Researcher: The binder covers a mostly helical surface of an XRE family transcriptional regulator from Mycobacteriaceae, along with a loop near its N-terminus.

The target is: MTTTHAPTHAPADFAPIHPGEILLTEFLEPLGITQYRIAKAIGVPARRINEIVHGKRAITADTALRLSRALGLSDMFWVNMQAQYDADIARDHLAARLDAINNMVPINSGD

The starting nanobody, numbered sequentially rather than by an antibody scheme, is: QVQLQESGGGLVQPGGSLRLSCAASGTISSRSLLGWYRQAPGKERELVASIYSESVIYYAESVEGRFTISRDNVKNTLYLQMNSLKPEDTAMYYCRDYSSDSWGQGTQVTVSS

Computed backbone of the complex, before any changes:
Amino acid sequence: MTTTHAPTHAPADFAPIHPGEILLTEFLEPLGITQYRIAKAIGVPARRINEIVHGKRAITADTALRLSRALGLSDMFWVNMQAQYDADIARDHLAARLDAINNMVPINSGD
Amino acid sequence: QVQLQESGGGLVQPGGSLRLSCAASGTISSRSLLGWYRQAPGKERELVASIYSESVIYYAESVEGRFTISRDNVKNTLYLQMNSLKPEDTAMYYCRDYSSDSWGQGTQVTVSS
């Protein structure tokens, strides 16, 4: 039984959820699939799955496709979830710096 | 604190359709995974579908191709369109907001001739 529910530095109600937490709590645990079994089924080292579910490793595209196939998900499920997580983390880090970037694309000026 | 309320359940014949709604009392975070779960008598609650965004959607194998999950962030509402319903879809259906760990009270779906 693995718990990874306590992100070290995230805000309480709006912290992005690491995809590994979703993998563990919404798929592996309810389906009764151990980390070893999913790692073996998709041909990756068990340590990679362990690091993912503990929020220590991103789900790369290679691993994402393998996980999606094994769990009956669309090929892009984990790819997109990881991308959204990374963007949310970056957005929180960048905050005001993003607001300071001016749009370089002209609004229709009658040209 | 978000409170969730399901509606749209009912009795339907095999092959029929229902649309479930889940209304939230407050703003649902755009960063939250939302899901529909179901529990038939004597069985464990199971995940039916979940949605993070329009490009990040999960369906259980037993419902894929028949059910469609969607969310309306303006209305703070989660939906489940259920088509081609079968007797084995009979269950109490619950919505969940993962980030607030909130569950609805459930709405009964019964598929019987």

What is that surface like?

Modeller: It has a hydrophobic stretch, including I17, I22, F77 and M81, with acidic residues such as E26, D88 and D92 around it. All structures and outcomes here are computed predictions, unverified by measurement. Each trial is compared with the template, meaning the best design so far. Replacements are always in the binder, and the partners named for them are the target's.

Researcher: The first trial is R to F at position 31, in CDR1. R31 forms salt bridges with D88 and D92, hydrogen-bonds to the F14 backbone and rests against P16 and D88. Can the variant out-bind the template?

Modeller: No, it is predicted to fall far short. No reliable binding pose emerges, probably because an uncharged ring offers nothing to the aspartates.

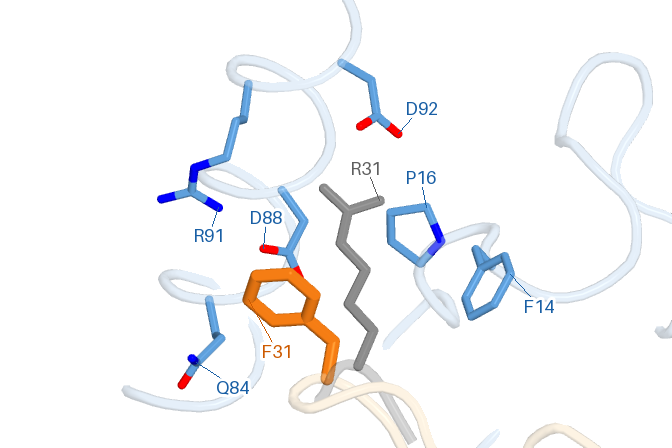
R to F at position 31, overlaid on the template's pose near F14, D88 and D92, with the old side chain gray, the new one orange and target residues blue. Dashes in these pictures mark polar contacts in a single prediction; a bond that most other predictions lack is treated as absent in the text.

Researcher: I57, in CDR2, only grazes F77. Is there any binding penalty from I to H at position 57?

Modeller: Yes, a predicted penalty, and the pose becomes uncertain. So faint a contact does not explain the loss.

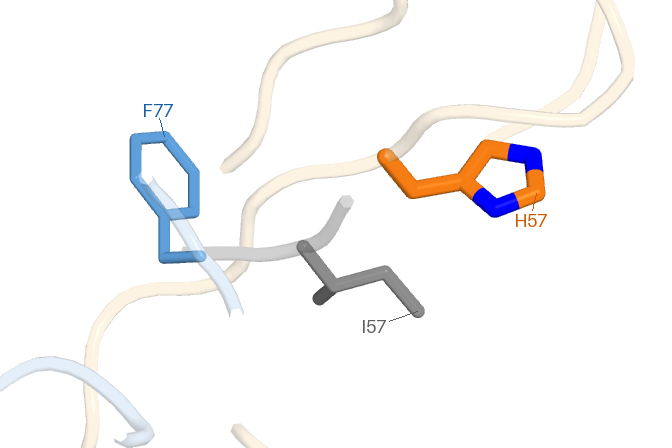
I to H at position 57, beside target F77.

Researcher: Does R to N at position 31, the arginine bridging D88 and D92, reduce affinity?

Modeller: Yes, predicted affinity drops sharply, with no dependable pose. Asparagine can hydrogen-bond, but it is short and neutral, so polarity alone seems insufficient.

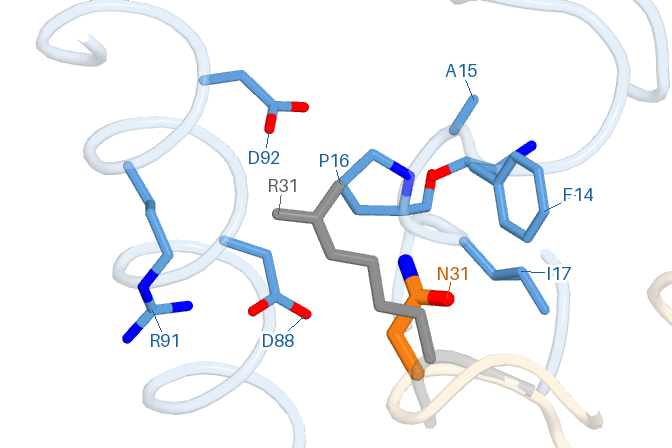
R to N at position 31, overlaid on the template's pose near F14, D88 and D92.

Researcher: What would you expect from R to P at position 31, in place of those same salt bridges and the bond to F14?

Modeller: Probably much weaker binding. The model cannot settle on a placement. Proline has neither charge nor hydrogen-bond donors, and it may also distort the loop.

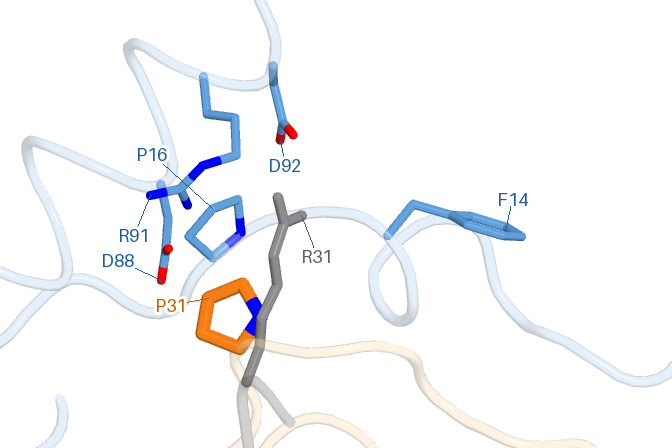
P replacing R at position 31, with F14, P16, D88 and D92.

Researcher: S53, in CDR2, lies against Q84 and hydrogen-bonds to it. Can S to E at position 53 beat the template?

Modeller: No, it falls short in the prediction and lacks a trustworthy pose. Glutamate may crowd Q84, and it brings negative charge toward an already acidic surface.

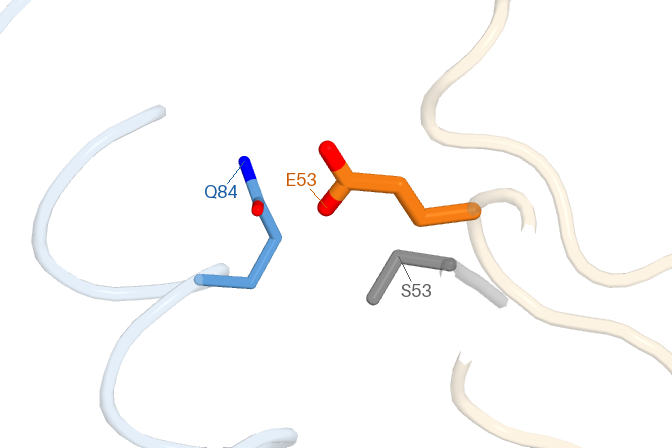
S to E at position 53, beside Q84.

Researcher: S29, in CDR1, sits against F14. Any penalty from S to G at position 29?

Modeller: None is predicted, and no bonus either. Glycine merely brushes D13, which suggests that the serine's contact with F14 adds little. The template stays.

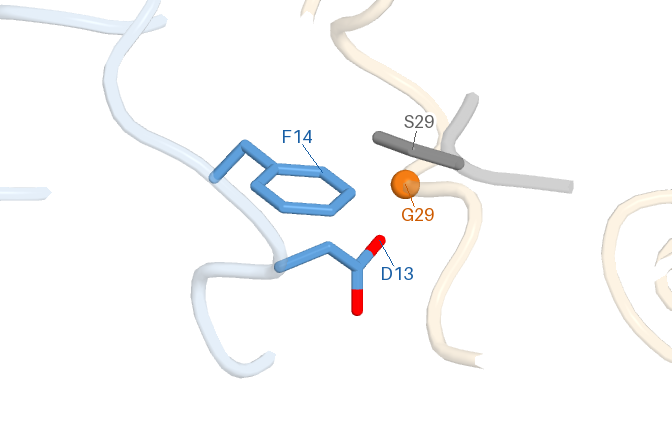
S to G at position 29, with D13 and F14.

Researcher: Y52, in CDR2, leans on Q84 and hydrogen-bonds to D88. Does Y to F at position 52 reduce affinity?

Modeller: Yes, modelled affinity decreases, and the pose is no longer clear. Only the hydroxyl is removed, so its hydrogen bonding probably helps seat the ring.

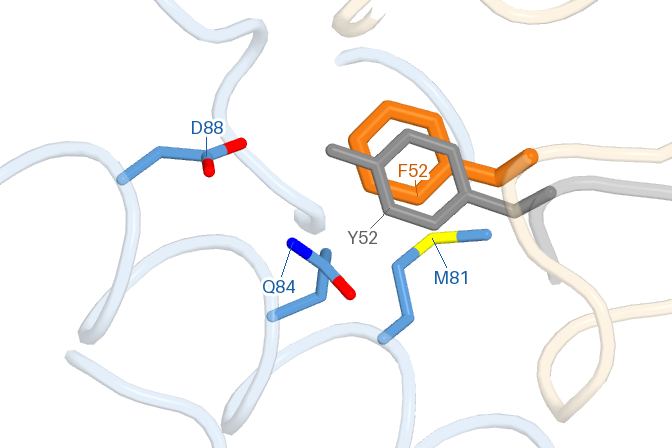
Y to F at position 52, with M81, Q84 and D88.

Researcher: S55, also in CDR2, hydrogen-bonds to N80 through its backbone. What should S to G at position 55 do to binding?

Modeller: Probably nothing, so the template stays. Glycine keeps the same bond, which needs no side chain.

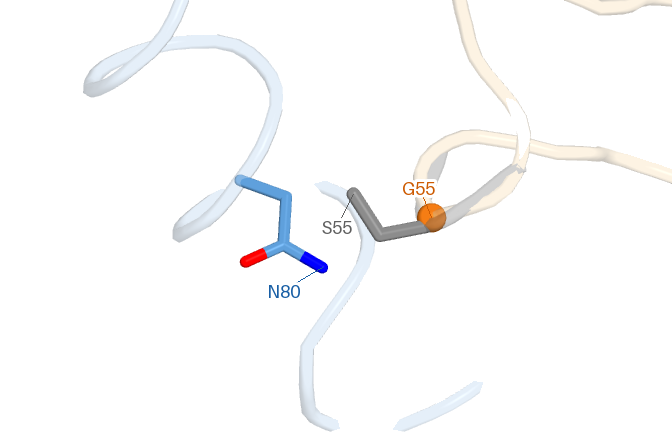
S to G at position 55, beside N80.

Researcher: Y58, in CDR2, rests on L73. Can Y to M at position 58 out-bind the template?

Modeller: No, the prediction is a tie, so tyrosine stays. Methionine reaches F27, L73 and F77. This greasy patch seems to accept a flexible chain as readily as a ring, though touching more residues brings no gain.

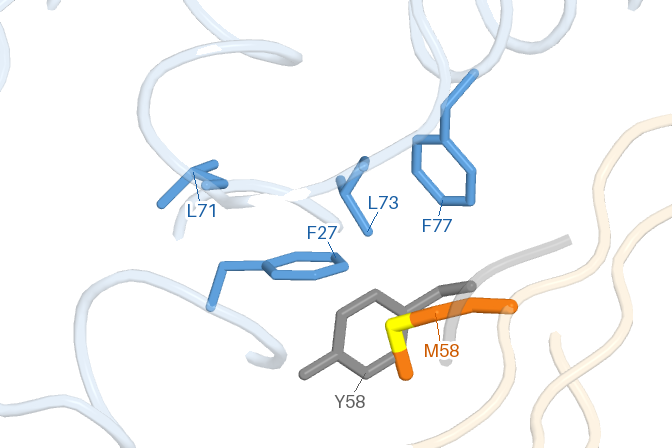
Y to M at position 58, with F27, L73 and F77.

Researcher: V56, in CDR2, nestles against F77, N80 and M81. Any penalty from V to L at position 56?

Modeller: Yes, the model predicts one and finds no convincing pose. Both residues are hydrophobic, so the likely trouble is shape, with leucine too long for the space.

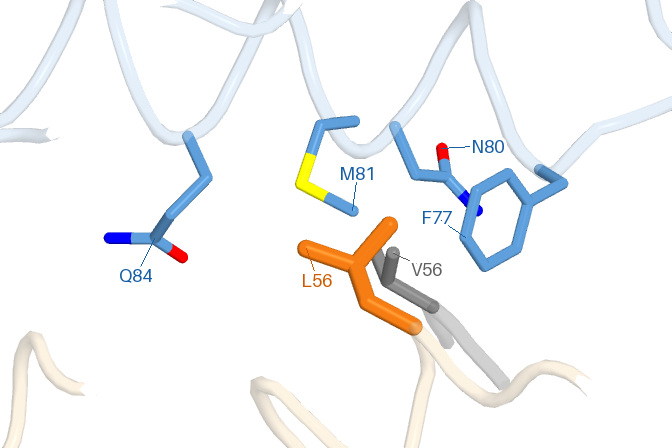
V to L at position 56, with F77, N80 and M81.

Researcher: Does I to M at position 57, where isoleucine skims F77, reduce affinity?

Modeller: No, predicted affinity holds steady, and the template is kept. Methionine skims F77 too, while the binder's Y98 loses its packing against E26. Set beside histidine, this hints that the position prefers a nonpolar side chain.

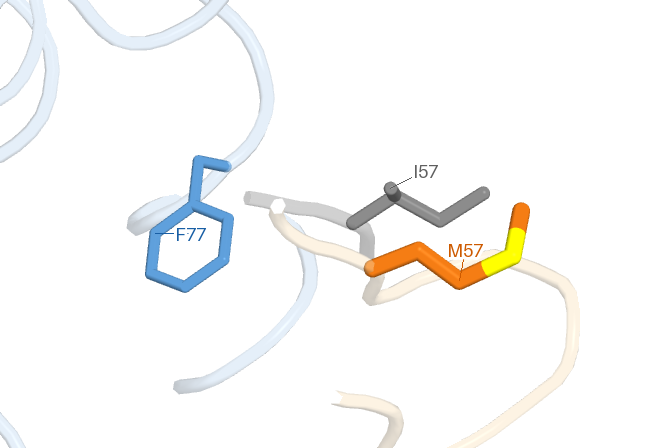
I to M at position 57, beside F77.

Researcher: What do you expect from S to D at position 53, the serine bonded to Q84?

Modeller: Probably weaker binding, with no well-defined pose. The shorter acid fails as glutamate does, so negative charge, added bulk or both may be unwelcome.

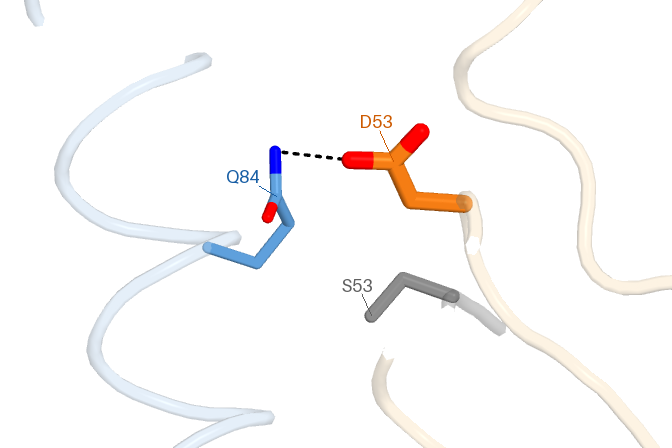
S to D at position 53, beside Q84.

Researcher: Y98, in CDR3, contacts I17, E21, I22 and E26, and hydrogen-bonds to E21 and T25. Can Y to I at position 98 beat the template?

Modeller: No, it ties in the prediction and is not adopted. Isoleucine retains only the E26 contact, and the binder shifts its pose. That shift might compensate, but the contacts do not explain why so much can go at no apparent cost.

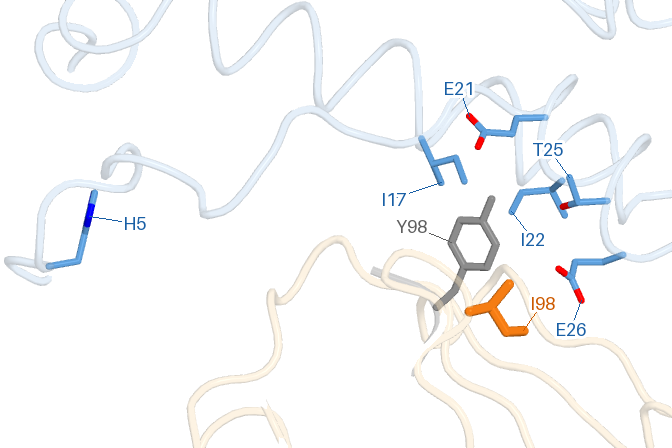
Y to I at position 98, with I17, E21, I22, T25 and E26.

Researcher: Any penalty from R to K at position 31, where arginine engages D88, D92 and the F14 backbone?

Modeller: Yes, a predicted penalty, though milder than with the uncharged replacements. The pose is still unreliable. Positive charge probably helps, but lysine lacks the broad guanidinium group that lets arginine hold several partners at once.

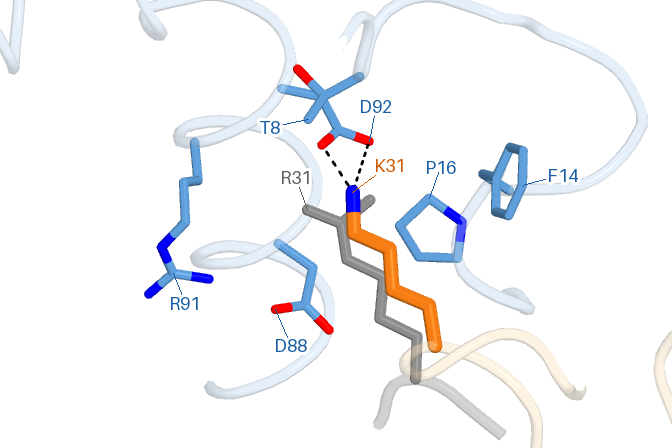
R to K at position 31, with F14, P16, D88 and D92.

Researcher: S99, in CDR3, makes only glancing contact with I17. Does S to Y at position 99 reduce affinity?

Modeller: No, predicted affinity increases, and this variant becomes the template. Tyrosine lies against F14, A15 and I17 and hydrogen-bonds to the A15 backbone. Covering this loop apparently outweighs losing the bond between the binder's S53 and Q84.

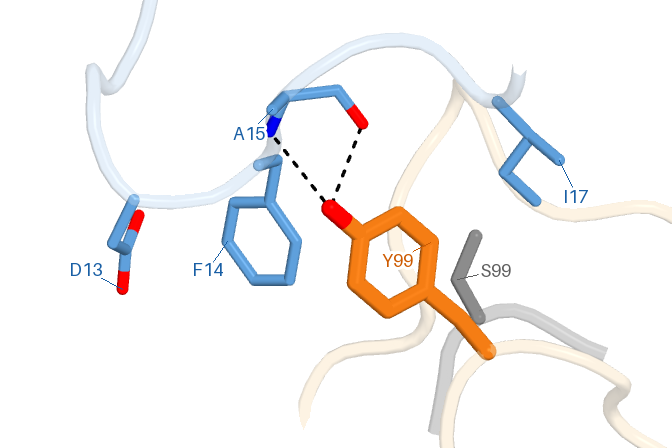
S to Y at position 99, with F14, A15 and I17.

Researcher: In that template, Y98 still touches I17, E21, I22 and E26 and bonds to E21 and T25. What should Y to L at position 98 do?

Modeller: Probably weaken binding. Leucine keeps I17 and E26 but loses the hydrogen bonds, and the binder's Y58 loses a contact it has with F77 in this template. The missing bonds may contribute, yet isoleucine ties without them in the earlier template, so pose or context probably matters too.

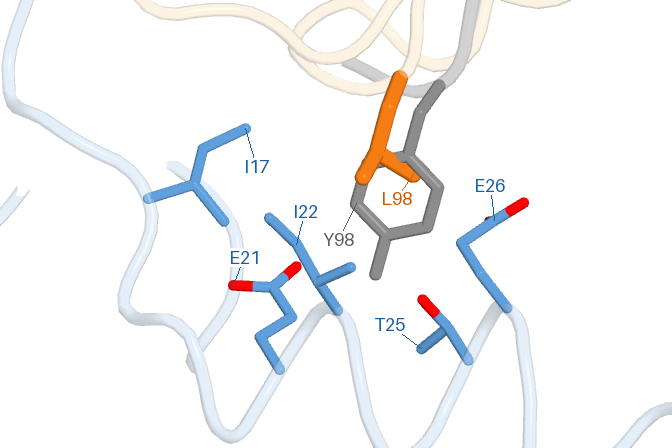
Y to L at position 98, with I17, E21, I22, T25 and E26.

Researcher: Can Y to R at position 52, where tyrosine meets Q84 and bonds to D88, out-bind the template?

Modeller: No, it is predicted to fall short. Arginine keeps the Q84 contact and forms a salt bridge with D88, while the binder's S53 and S55 gain hydrogen bonds to Q84. Since phenylalanine also loses, the site seems to want ring and hydroxyl together.

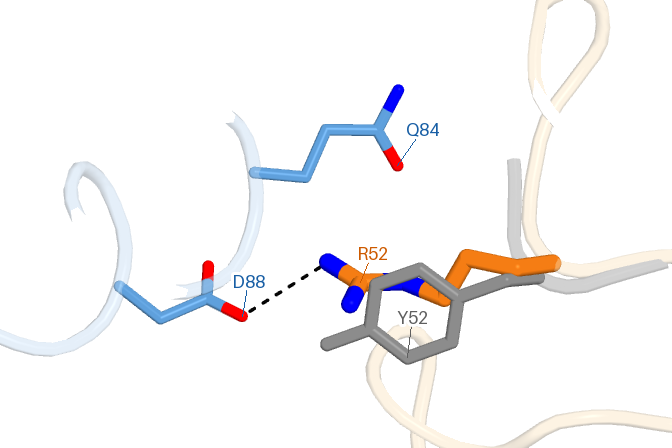
Y to R at position 52, with Q84 and D88.

Researcher: S53 now just brushes Q84. Any penalty from S to G at position 53?

Modeller: None; the model predicts a bonus, and this becomes the template, with Y99 retained. Glycine makes no lasting contact, but the binder's Y52 gains packing against I22 and M81 and a hydrogen bond to the I17 backbone. The binder's S55 loses its bond to N80. Extra room or flexibility probably lets Y52 settle in, which also fits the losses with larger, acidic side chains.

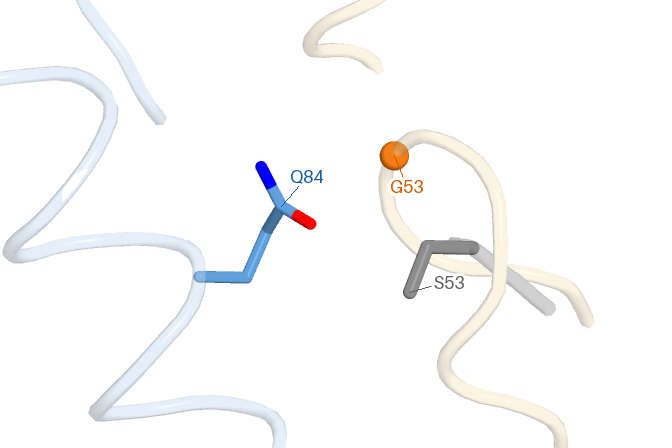
S to G at position 53, beside Q84.

Researcher: S30, in CDR1, has no consistent contact with the target. Does S to R at position 30 reduce affinity?

Modeller: No, predicted affinity rises, and the replacement is kept. R30 has no consistent contact either, though its neighbour R31 now reaches the target's A12. Long-range attraction to the acidic surface or a small loop adjustment could be responsible, but the contacts do not settle it.

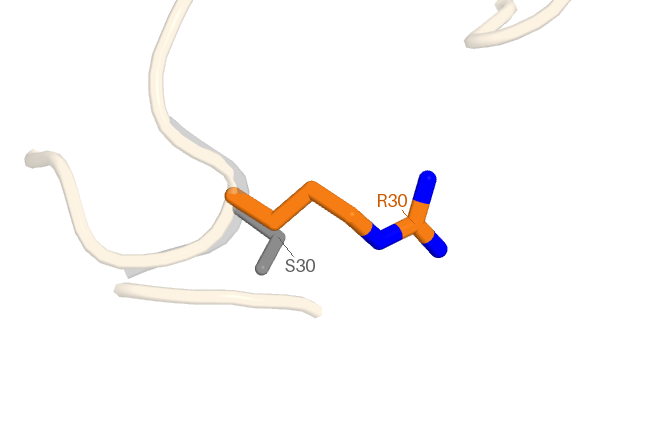
S to R at position 30, with no target residue close enough to be drawn.

Researcher: Which design is best overall?

Modeller: The one combining S to Y at position 99, S to G at position 53 and S to R at position 30. It is predicted to bind far better than the starting design, with a confidently modelled interface.

Its sequence is: QVQLQESGGGLVQPGGSLRLSCAASGTISRRSLLGWYRQAPGKERELVASIYGESVIYYAESVEGRFTISRDNVKNTLYLQMNSLKPEDTAMYYCRDYYSDSWGQGTQVTVSS

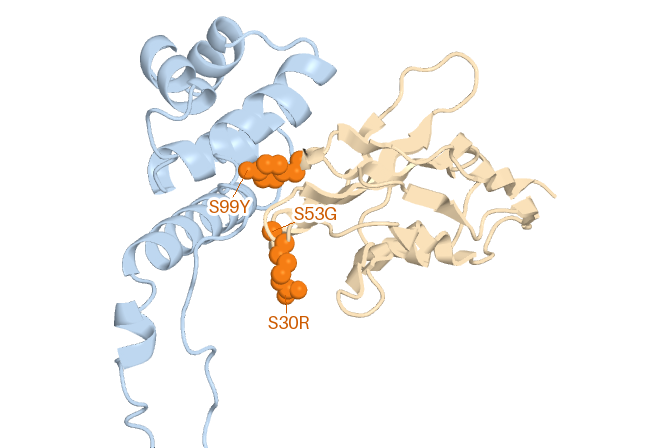
The final complex, with the target pale blue, the binder pale orange and the changed side chains as orange spheres.

Researcher: So what does this target want from a binder?

Modeller: Most clearly, the predictions favor arginine at binder position 31, facing D88, D92 and the F14 backbone. They favor tyrosines at 52 and 99, whose rings cover hydrophobic surface while the residues hydrogen-bond to the target's backbone. Tyrosine at 98, bonding to E21 and T25, is the safest choice there, though the evidence is mixed. Position 56 suits compact valine, and 58 takes tyrosine or methionine against the L73 patch. The binder's L33, Y37 and R96 all meet E26 in the final design, but no trial tests them.

Away from direct contact, the predictions favor glycine at 53 and arginine at 30, while 29 and 55 tolerate glycine. They argue against acids at 53, histidine at 57, and even the conservative choices of lysine at 31, phenylalanine at 52 and leucine at 56.